# A nanobody against a Bifidobacterium FHA domain

The binder covers a largely hydrophobic surface of an FHA domain-containing protein from Bifidobacterium, formed by several β-strands and their neighbouring loops. These strands offer both aliphatic side chains for packing and exposed backbone for hydrogen bonding.

Target sequence: MPSTLVLGRKPAPQRLQDMVLTVPDHTGTVSRSHARIEITEDGLWITDLGSTNGTRVIDAEGKENVLRPGRRFEVLGKSRIFLGDVECSIIMSIHGRARL

Starting nanobody (VHH) sequence: QVQLVESGGGLVQAGGSLRLSCTASGRNLNLYGFAWFRQAPGKEREFLATVTPLVDFAYYMDSVKGRFTISRDKGKNTVYLQMDSLKPEDTAVYYCTAQDARNPDYQYWGQGTQVTVSS

Folding the sequences together gives this model.
């Protein structure tokens, strides 16, 4: 079963299968339910959930991608994710899991 | 429903390294997010880092980014905090915490492990 995770400063499940992870927000820029991360058979995905301050993904080559709300974006390799001004790290696991 | 036990604390010189462990027990541990907090004497608890076994995701506070690494082993019952380049300001009781997968609050806390960094 695919794993889905809603990130935010006070996240709530939006789908039956959603799990939540709280991102303490010292900046005041993270929405309550800010973004969703999904692990599927096809890869690792992130979707901005209509956040006030947006979601950006900076890939391993340093290319910045500003996410369109509601559209899933594939995370490739080691990436830096910004929920508003809060930086998080995520990595696509090769044959298992990565630690960040 | 989840019990957390920290270990690995101790006395270390400034510039040194220490690895903390948090052993979790309970049912459905794959449904929990895990975090490390610390509390120095007279200060409020400070969030440090979080990881979840559901996805390969980590988040760090700026004060420890680049020096501390949170991880979880393949068995999923132990969460680690690798602390490098330690400073006297890192002296605190370090707590492992857990968040139920559907609740935004960190509800479960260990007893803590003391880390003392001498100059």

All structures and binding outcomes here are computational estimates, and none has been measured. Numbering runs sequentially along each chain and follows no antibody scheme. Each mutant is made from, and compared with, the template, meaning the best design so far.

At the start, the binder's CDR2 pairs with the target strand carrying Ser89 and Ile91, while CDR3 lies along target residues Met19 to Thr22.

## The CDR2 and CDR3 contact patches

Our model suggests that T52V+R102L hinders recognition of the target. In the template, binder Thr52 rests on target Leu5 and Leu21, and binder Arg102 touches target Pro13 and hydrogen-bonds to the backbone of Leu16 and Asp18. A leucine side chain cannot make those bonds, but the mutant has no reliable pose, and neither substitution can be singled out.

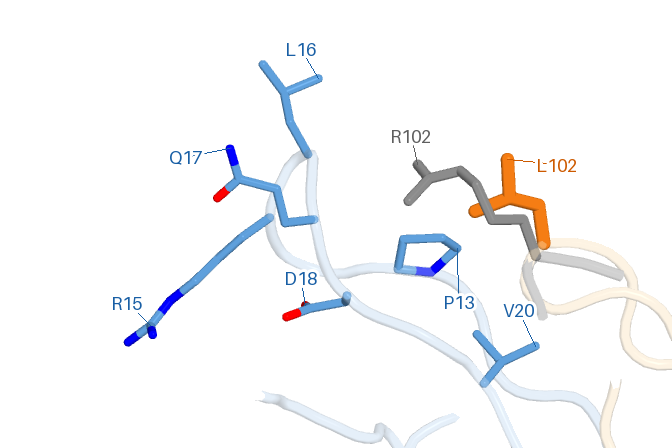
R102L near target Pro13, Leu16 and Asp18, with the old side chain gray, the new one orange and target residues blue. Only one of the repeated predictions is pictured each time, with dashes for its possible hydrogen bonds; the text counts only contacts that most of the models share.

Relative to the template, Y59L+A101N is predicted to bind better, and it becomes the new template. Binder Tyr59 lies against target Val23, Pro24, Val86 and Cys88 and hydrogen-bonds to the Pro24 backbone, whereas Leu59 packs on Cys88. Asn101 keeps alanine's contact with target Met19 and its backbone bond to Val20.

The binder also moves. Its Phe37 reaches target Pro24, its Thr50 reaches Leu21, and its Asp56 gives up a backbone bond to Ile91. The smaller side chain at 59 may permit this placement, although the pair does not isolate that effect.

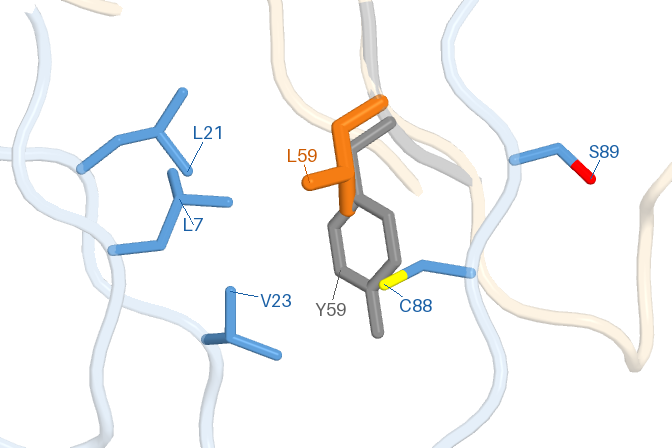
Y59L among target Leu7, Leu21, Val23 and Cys88, with the old binder laid onto the new pose.

Were the binder to take on P53W, the predicted result would be improved binding, so this substitution is carried forward. Binder Pro53 only grazes target Met19, and Trp53 has no stable target contact, so direct packing does not explain the gain. Replacing proline may let CDR2 settle differently: binder Leu59 now reaches target Val23, and binder Asp62 forms a backbone bond with target Glu87.

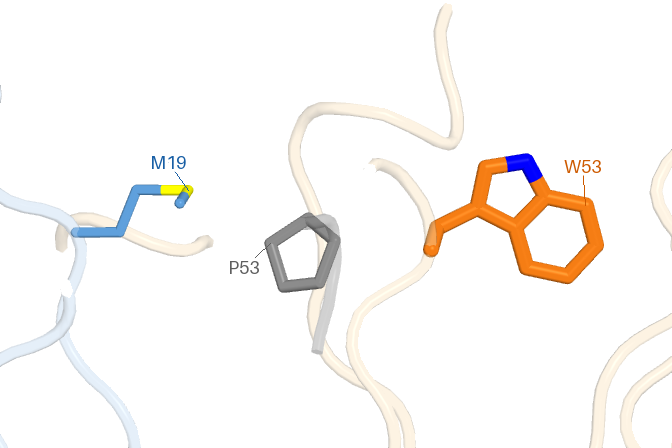
P53W with target Met19.

## Position 59 and the paired strands

The affinity prediction for L59Y is a steep decline from the template. Binder Leu59 sits among target Leu7, Val23, Cys88 and Ile90. Tyrosine lies toward target Pro24 and Val86 instead of Leu7 and Ile90, and hydrogen-bonds to His26 and the Pro24 backbone. The binder slides, and its Asp56 backbone pairs with target Ile91 in place of Ser93, two residues along the strand. The extra hydrogen bonds apparently cannot make up for the lost packing and altered strand register.

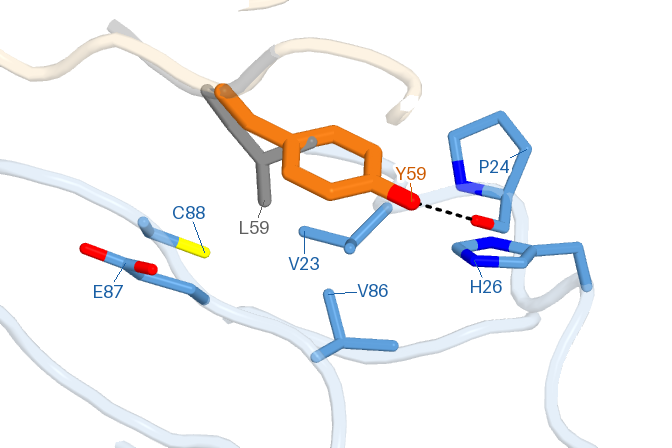
L59Y near target Val23, Pro24, His26 and Cys88, with the old binder laid onto the new pose.

As far as binding the target goes, L59N is predicted to be highly detrimental. Asparagine keeps only target Cys88 from leucine's hydrophobic neighbours and bonds to the Glu87 backbone, and the register slips in the same way. Since asparagine is close to leucine in size, avoiding bulk is evidently not enough. The site seems to need a nonpolar side chain.

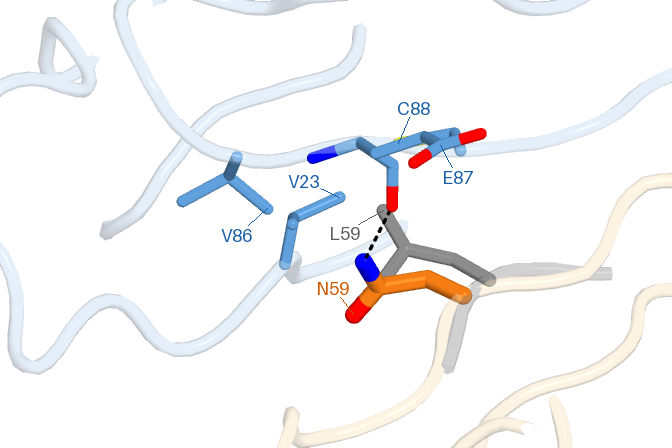
L59N beside target Glu87 and Cys88, with the old binder laid onto the new pose.

L59Y+R102L is expected to make the binder bind much worse. Tyr59 again turns toward target Pro24 and the register slips, while Leu102 loses arginine's contacts with target Pro13, Leu16 and Asp18. L59Y alone causes a large drop, so the cost of R102L cannot be read here.

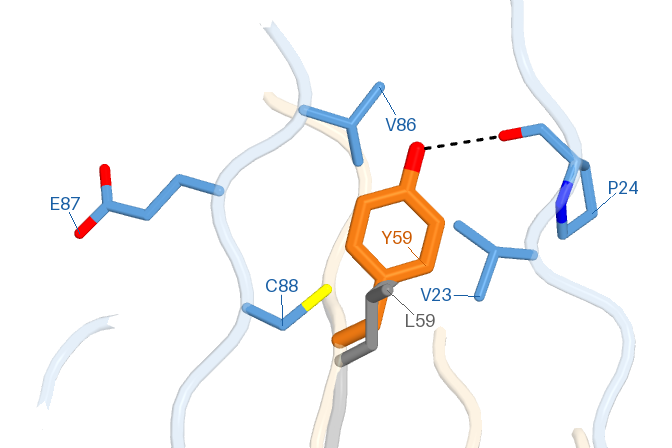
L59Y near target Val23, Pro24, Val86 and Cys88, with the old binder laid onto the new pose.

Our model suggests that L59Y+N101L severely hinders recognition. Binder Leu101 keeps the backbone bond to target Val20 and extends its packing from Met19 to Leu5 and Leu21. Whatever that contributes, it does not rescue a mutant in which Tyr59 again comes with the slipped register.

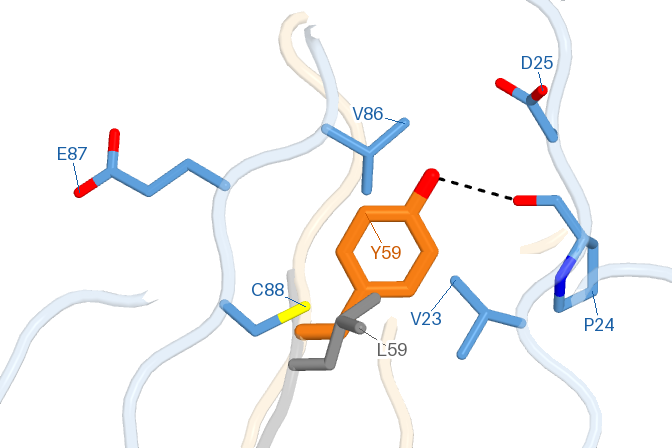
L59Y among target Val23, Pro24 and Cys88, with the old binder laid onto the new pose.

Relative to the template, D56A is predicted to bind far worse. Binder Asp56 holds target Ser93 through both a backbone and a side-chain hydrogen bond. Alanine still touches Ser93 but makes neither, and the backbone bond from binder Asp62 to target Glu87 also disappears. The aspartate may therefore help secure the whole strand pairing.

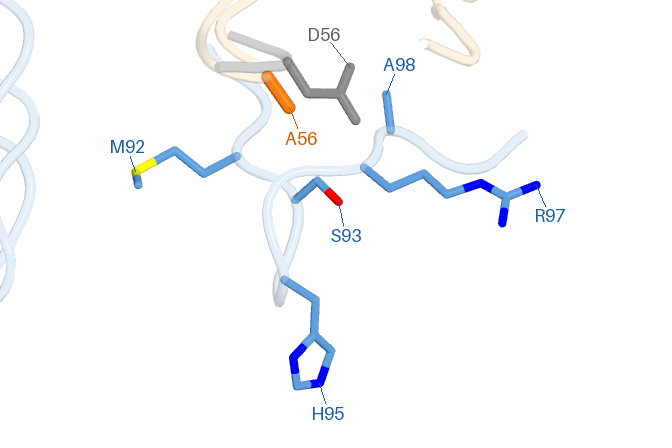
D56A beside target Met92 and Ser93.

Were the binder to take on L54F+N101E, the expected result would be a loss of binding. Binder Leu54 has no lasting contact in the template, while Phe54 reaches target Ser3 and Met19. Glu101 keeps asparagine's contacts with target Met19 and Val20, and binder Phe57 loses target Leu44. A charge beside a hydrophobic patch could be costly, but the contacts give no clear cause.

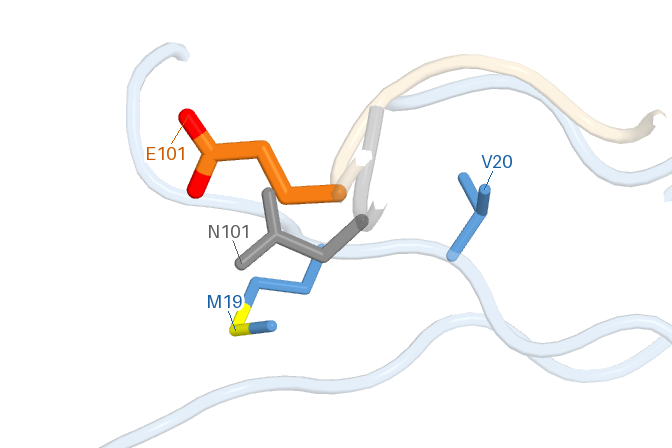
N101E beside target Met19 and Val20.

The affinity prediction for L59Q is a sharp fall from the template. Glutamine touches target Val23, Val86 and Cys88 and bonds to the Pro24 backbone, but loses leucine's contacts with Leu7 and Ile90. As with tyrosine and asparagine, a polar group finds a backbone partner and the binder shifts, which supports a need for aliphatic packing here.

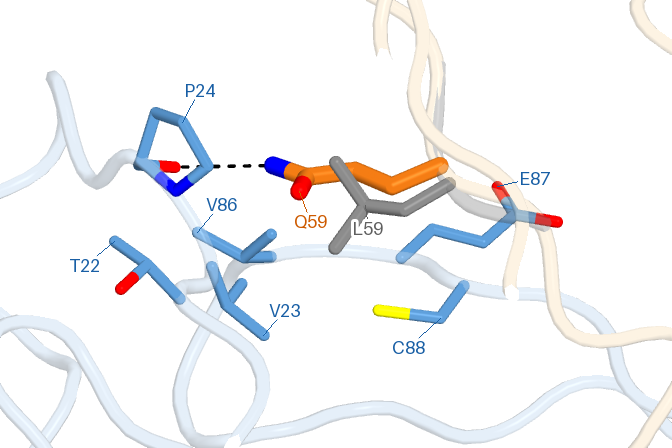
L59Q near target Val23, Pro24, Val86 and Cys88, with the old binder laid onto the new pose.

## Around target Thr22 and the hydrophobic face

For binding the target, Q99V is predicted to be very damaging. Binder Gln99 hydrogen-bonds to both the backbone and the side chain of target Thr22. Valine is shorter and has no polar group to do so, and the mutant yields no dependable pose.

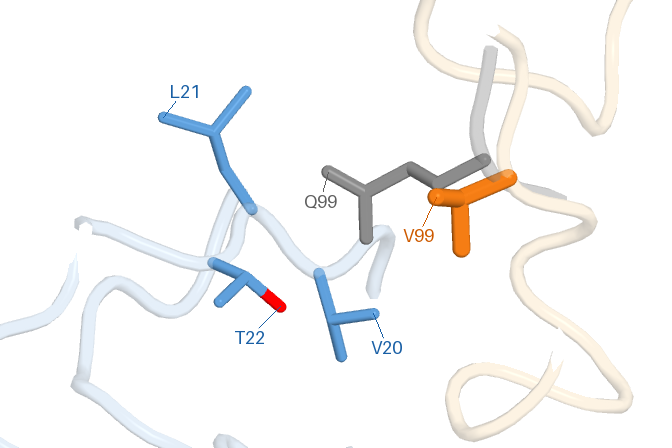
Q99V with target Val20, Leu21 and Thr22.

F57L is expected to leave binding about the same, and the template keeps phenylalanine. Binder Phe57 spreads over target Leu5, Leu21, Ile37, Ile39, Leu44 and Ile90, while leucine reaches only Ile39 and Ile90. A smaller hydrophobic side chain appears sufficient, despite covering less of this face.

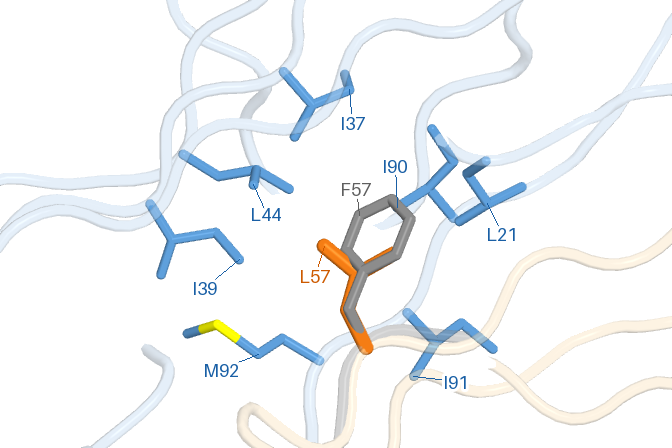
F57L among target Leu21, Ile37, Ile39, Leu44 and Ile90.

Our model suggests that Q99F greatly hinders recognition. The ring offers more surface than valine but cannot replace glutamine's hydrogen bonds to target Thr22 either, and no convincing pose emerges.

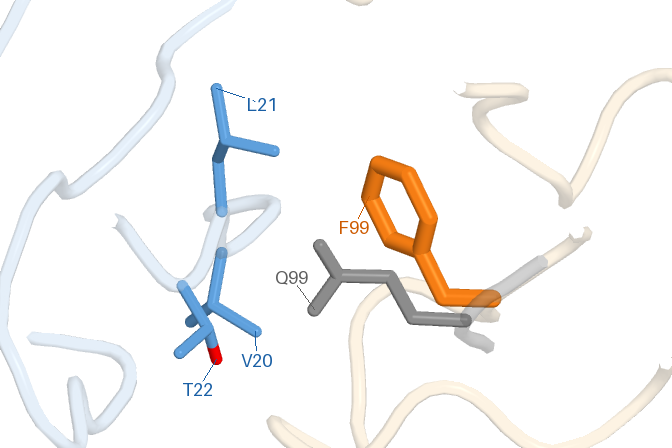
Q99F with target Val20, Leu21 and Thr22.

Relative to the template, R102N+Y106D is expected to bind much worse. It shortens binder Arg102, which reaches the backbone of target Leu16 and Asp18. It also removes binder Tyr106, which lies on target Thr22 and Pro24 and bonds to the Thr22 backbone. Both replacements are polar but may lack the necessary reach. With no reliable pose, their effects cannot be separated.

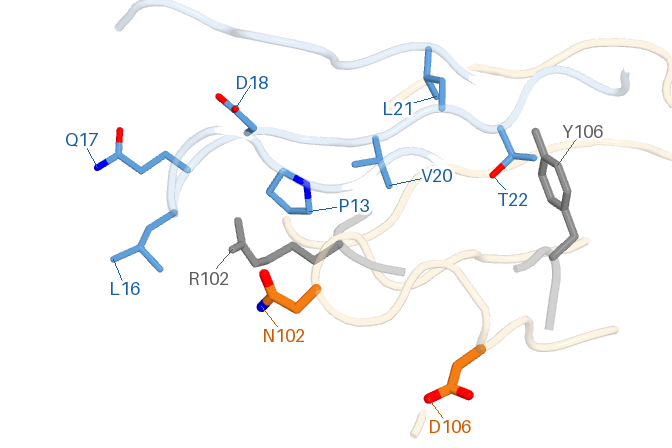
R102N+Y106D with target Pro13, Leu16, Asp18 and Thr22.

Were the binder to take on Q99L, a large loss of binding would be expected. Leucine is near glutamine in size, yet this mutant also lacks a trustworthy pose. Valine, phenylalanine and leucine differ in shape but all lack the amide, which points to the hydrogen bonds with target Thr22 as what matters.

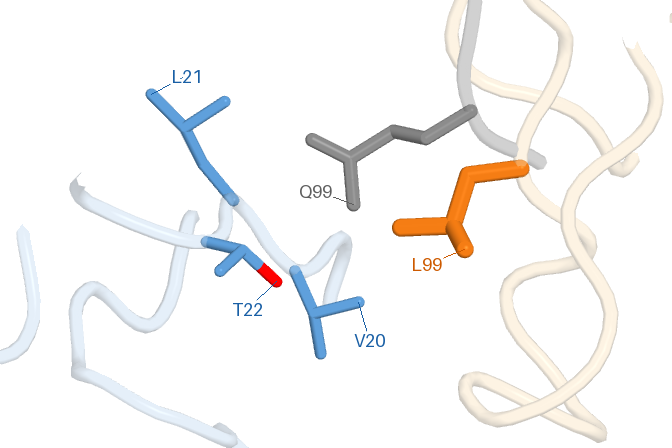
Q99L with target Val20, Leu21 and Thr22.

The affinity prediction for T52V+N101L is an improvement, and this mutant becomes the template. Binder Val52, like threonine, only brushes target Leu5 and Leu21. Leu101 keeps the contact with target Met19 and the backbone bond to Val20, and adds packing on Leu21. Binder Gln99 gains contacts with target Val20 and Leu21, while binder Arg102 lets go of Pro13, Leu16 and Asp18.

Better hydrophobic cover of target Leu21 is a plausible reason, though neither substitution is tested alone. Arginine's original contacts appear dispensable in this setting.

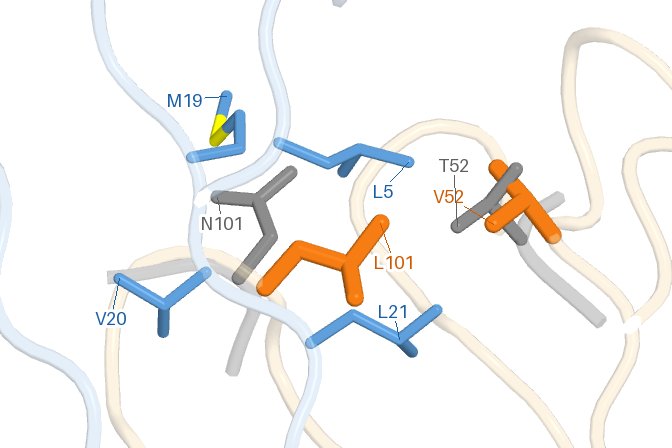
T52V+N101L beside target Leu5, Met19, Val20 and Leu21.

## The target's loops and adjoining strands

As far as binding goes, L59Y+P104E is predicted to be strongly detrimental. Tyr59 trades leucine's contact with target Ile90 for Pro24, and the binder shifts again. Binder Pro104 packs on target Lys10 and Pro11 and makes a backbone bond to Thr22, whereas Glu104 touches only Val20 and forms no salt bridge with the lysine. Given the earlier tyrosine mutants, the share due to P104E is uncertain.

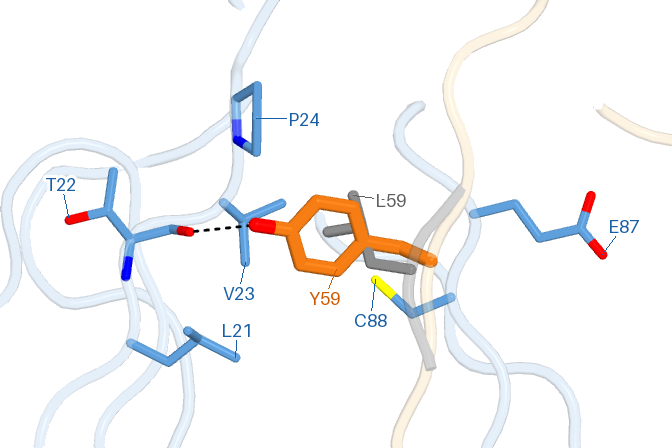
L59Y near target Val23, Pro24 and Cys88, with the old binder laid onto the new pose.

F57R+L101F is expected to make the binder bind far worse. Arg57 retains only target Ile90 from phenylalanine's broad patch. Phe101 keeps target Met19 and the Val20 bond but exchanges Leu21 for Leu5, and the pose moves. Because leucine is tolerated at 57, a charge on this nonpolar face is a likelier problem than reduced coverage, although Phe101 may also contribute.

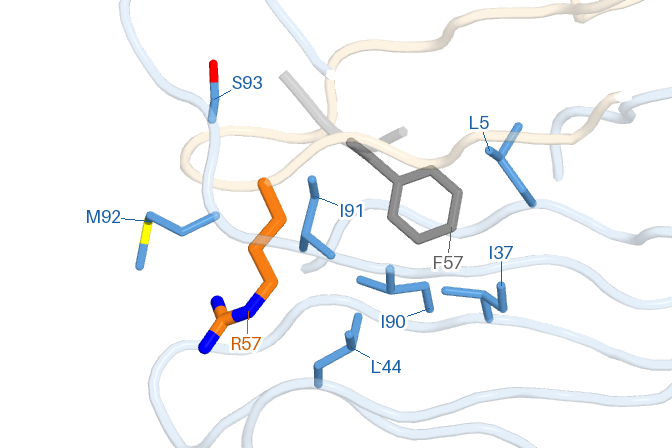
F57R among target Leu5, Ile37, Leu44, Ile90 and Met92, with the old binder laid onto the new pose.

Our model suggests that T50L+Y106I markedly hinders recognition. Binder Leu50 packs on target Leu21 just as threonine does, while Ile106 loses tyrosine's hydrogen bond and packing at target Thr22 and Pro24. The binder shifts, and its Asp56 pairs with target Ile91 again. Crowding at 50, loss of the tyrosine, or both could be responsible.

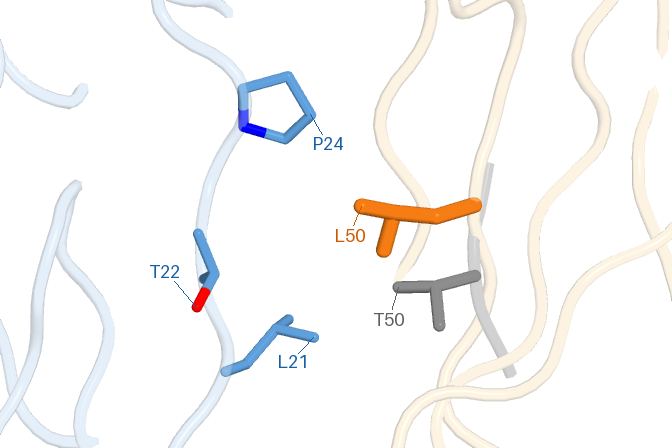
T50L near target Leu21, Thr22 and Pro24, with the old binder laid onto the new pose.

## What the target wants

The best design carries T52V+P53W+Y59L+A101L relative to the start. It has a confidently modelled interface and is predicted to bind far better than the starting nanobody.

Final sequence: QVQLVESGGGLVQAGGSLRLSCTASGRNLNLYGFAWFRQAPGKEREFLATVVWLVDFALYMDSVKGRFTISRDKGKNTVYLQMDSLKPEDTAVYYCTAQDLRNPDYQYWGQGTQVTVSS

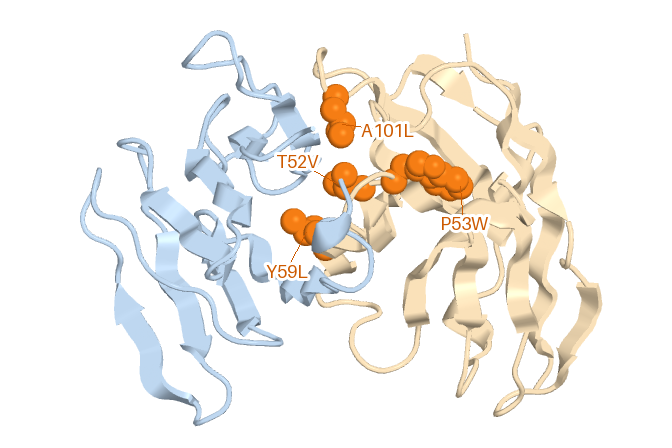
The final complex, with the target pale blue, the binder pale orange and side chains that differ from the start as orange spheres.

The predictions favor a binder that pairs with the target's strand in a particular register, with binder residues 56, 58, 60 and 62 facing target Ser93, Ile91, Ser89 and Glu87. Aspartate at 56 adds a side-chain bond to Ser93. Position 59 favors leucine against target Val23, Cys88 and Ile90, and position 57 accepts phenylalanine or leucine on the neighbouring hydrophobic face. Tryptophan is preferred to proline at 53, apparently for an indirect reason.

In CDR3, the predictions favor glutamine at 99 for hydrogen bonding to target Thr22. Leucine at 101, covering target Met19 and Leu21, is favored together with Val52. Binder Pro104 and Tyr106 are worth keeping, though that evidence comes only from paired substitutions.

The changes to avoid are tyrosine or polar amides at 59, hydrophobic replacements at 99, alanine at 56 and probably a charge at 57. New hydrogen bonds from position 59 do not appear to compensate for pulling the binder out of register.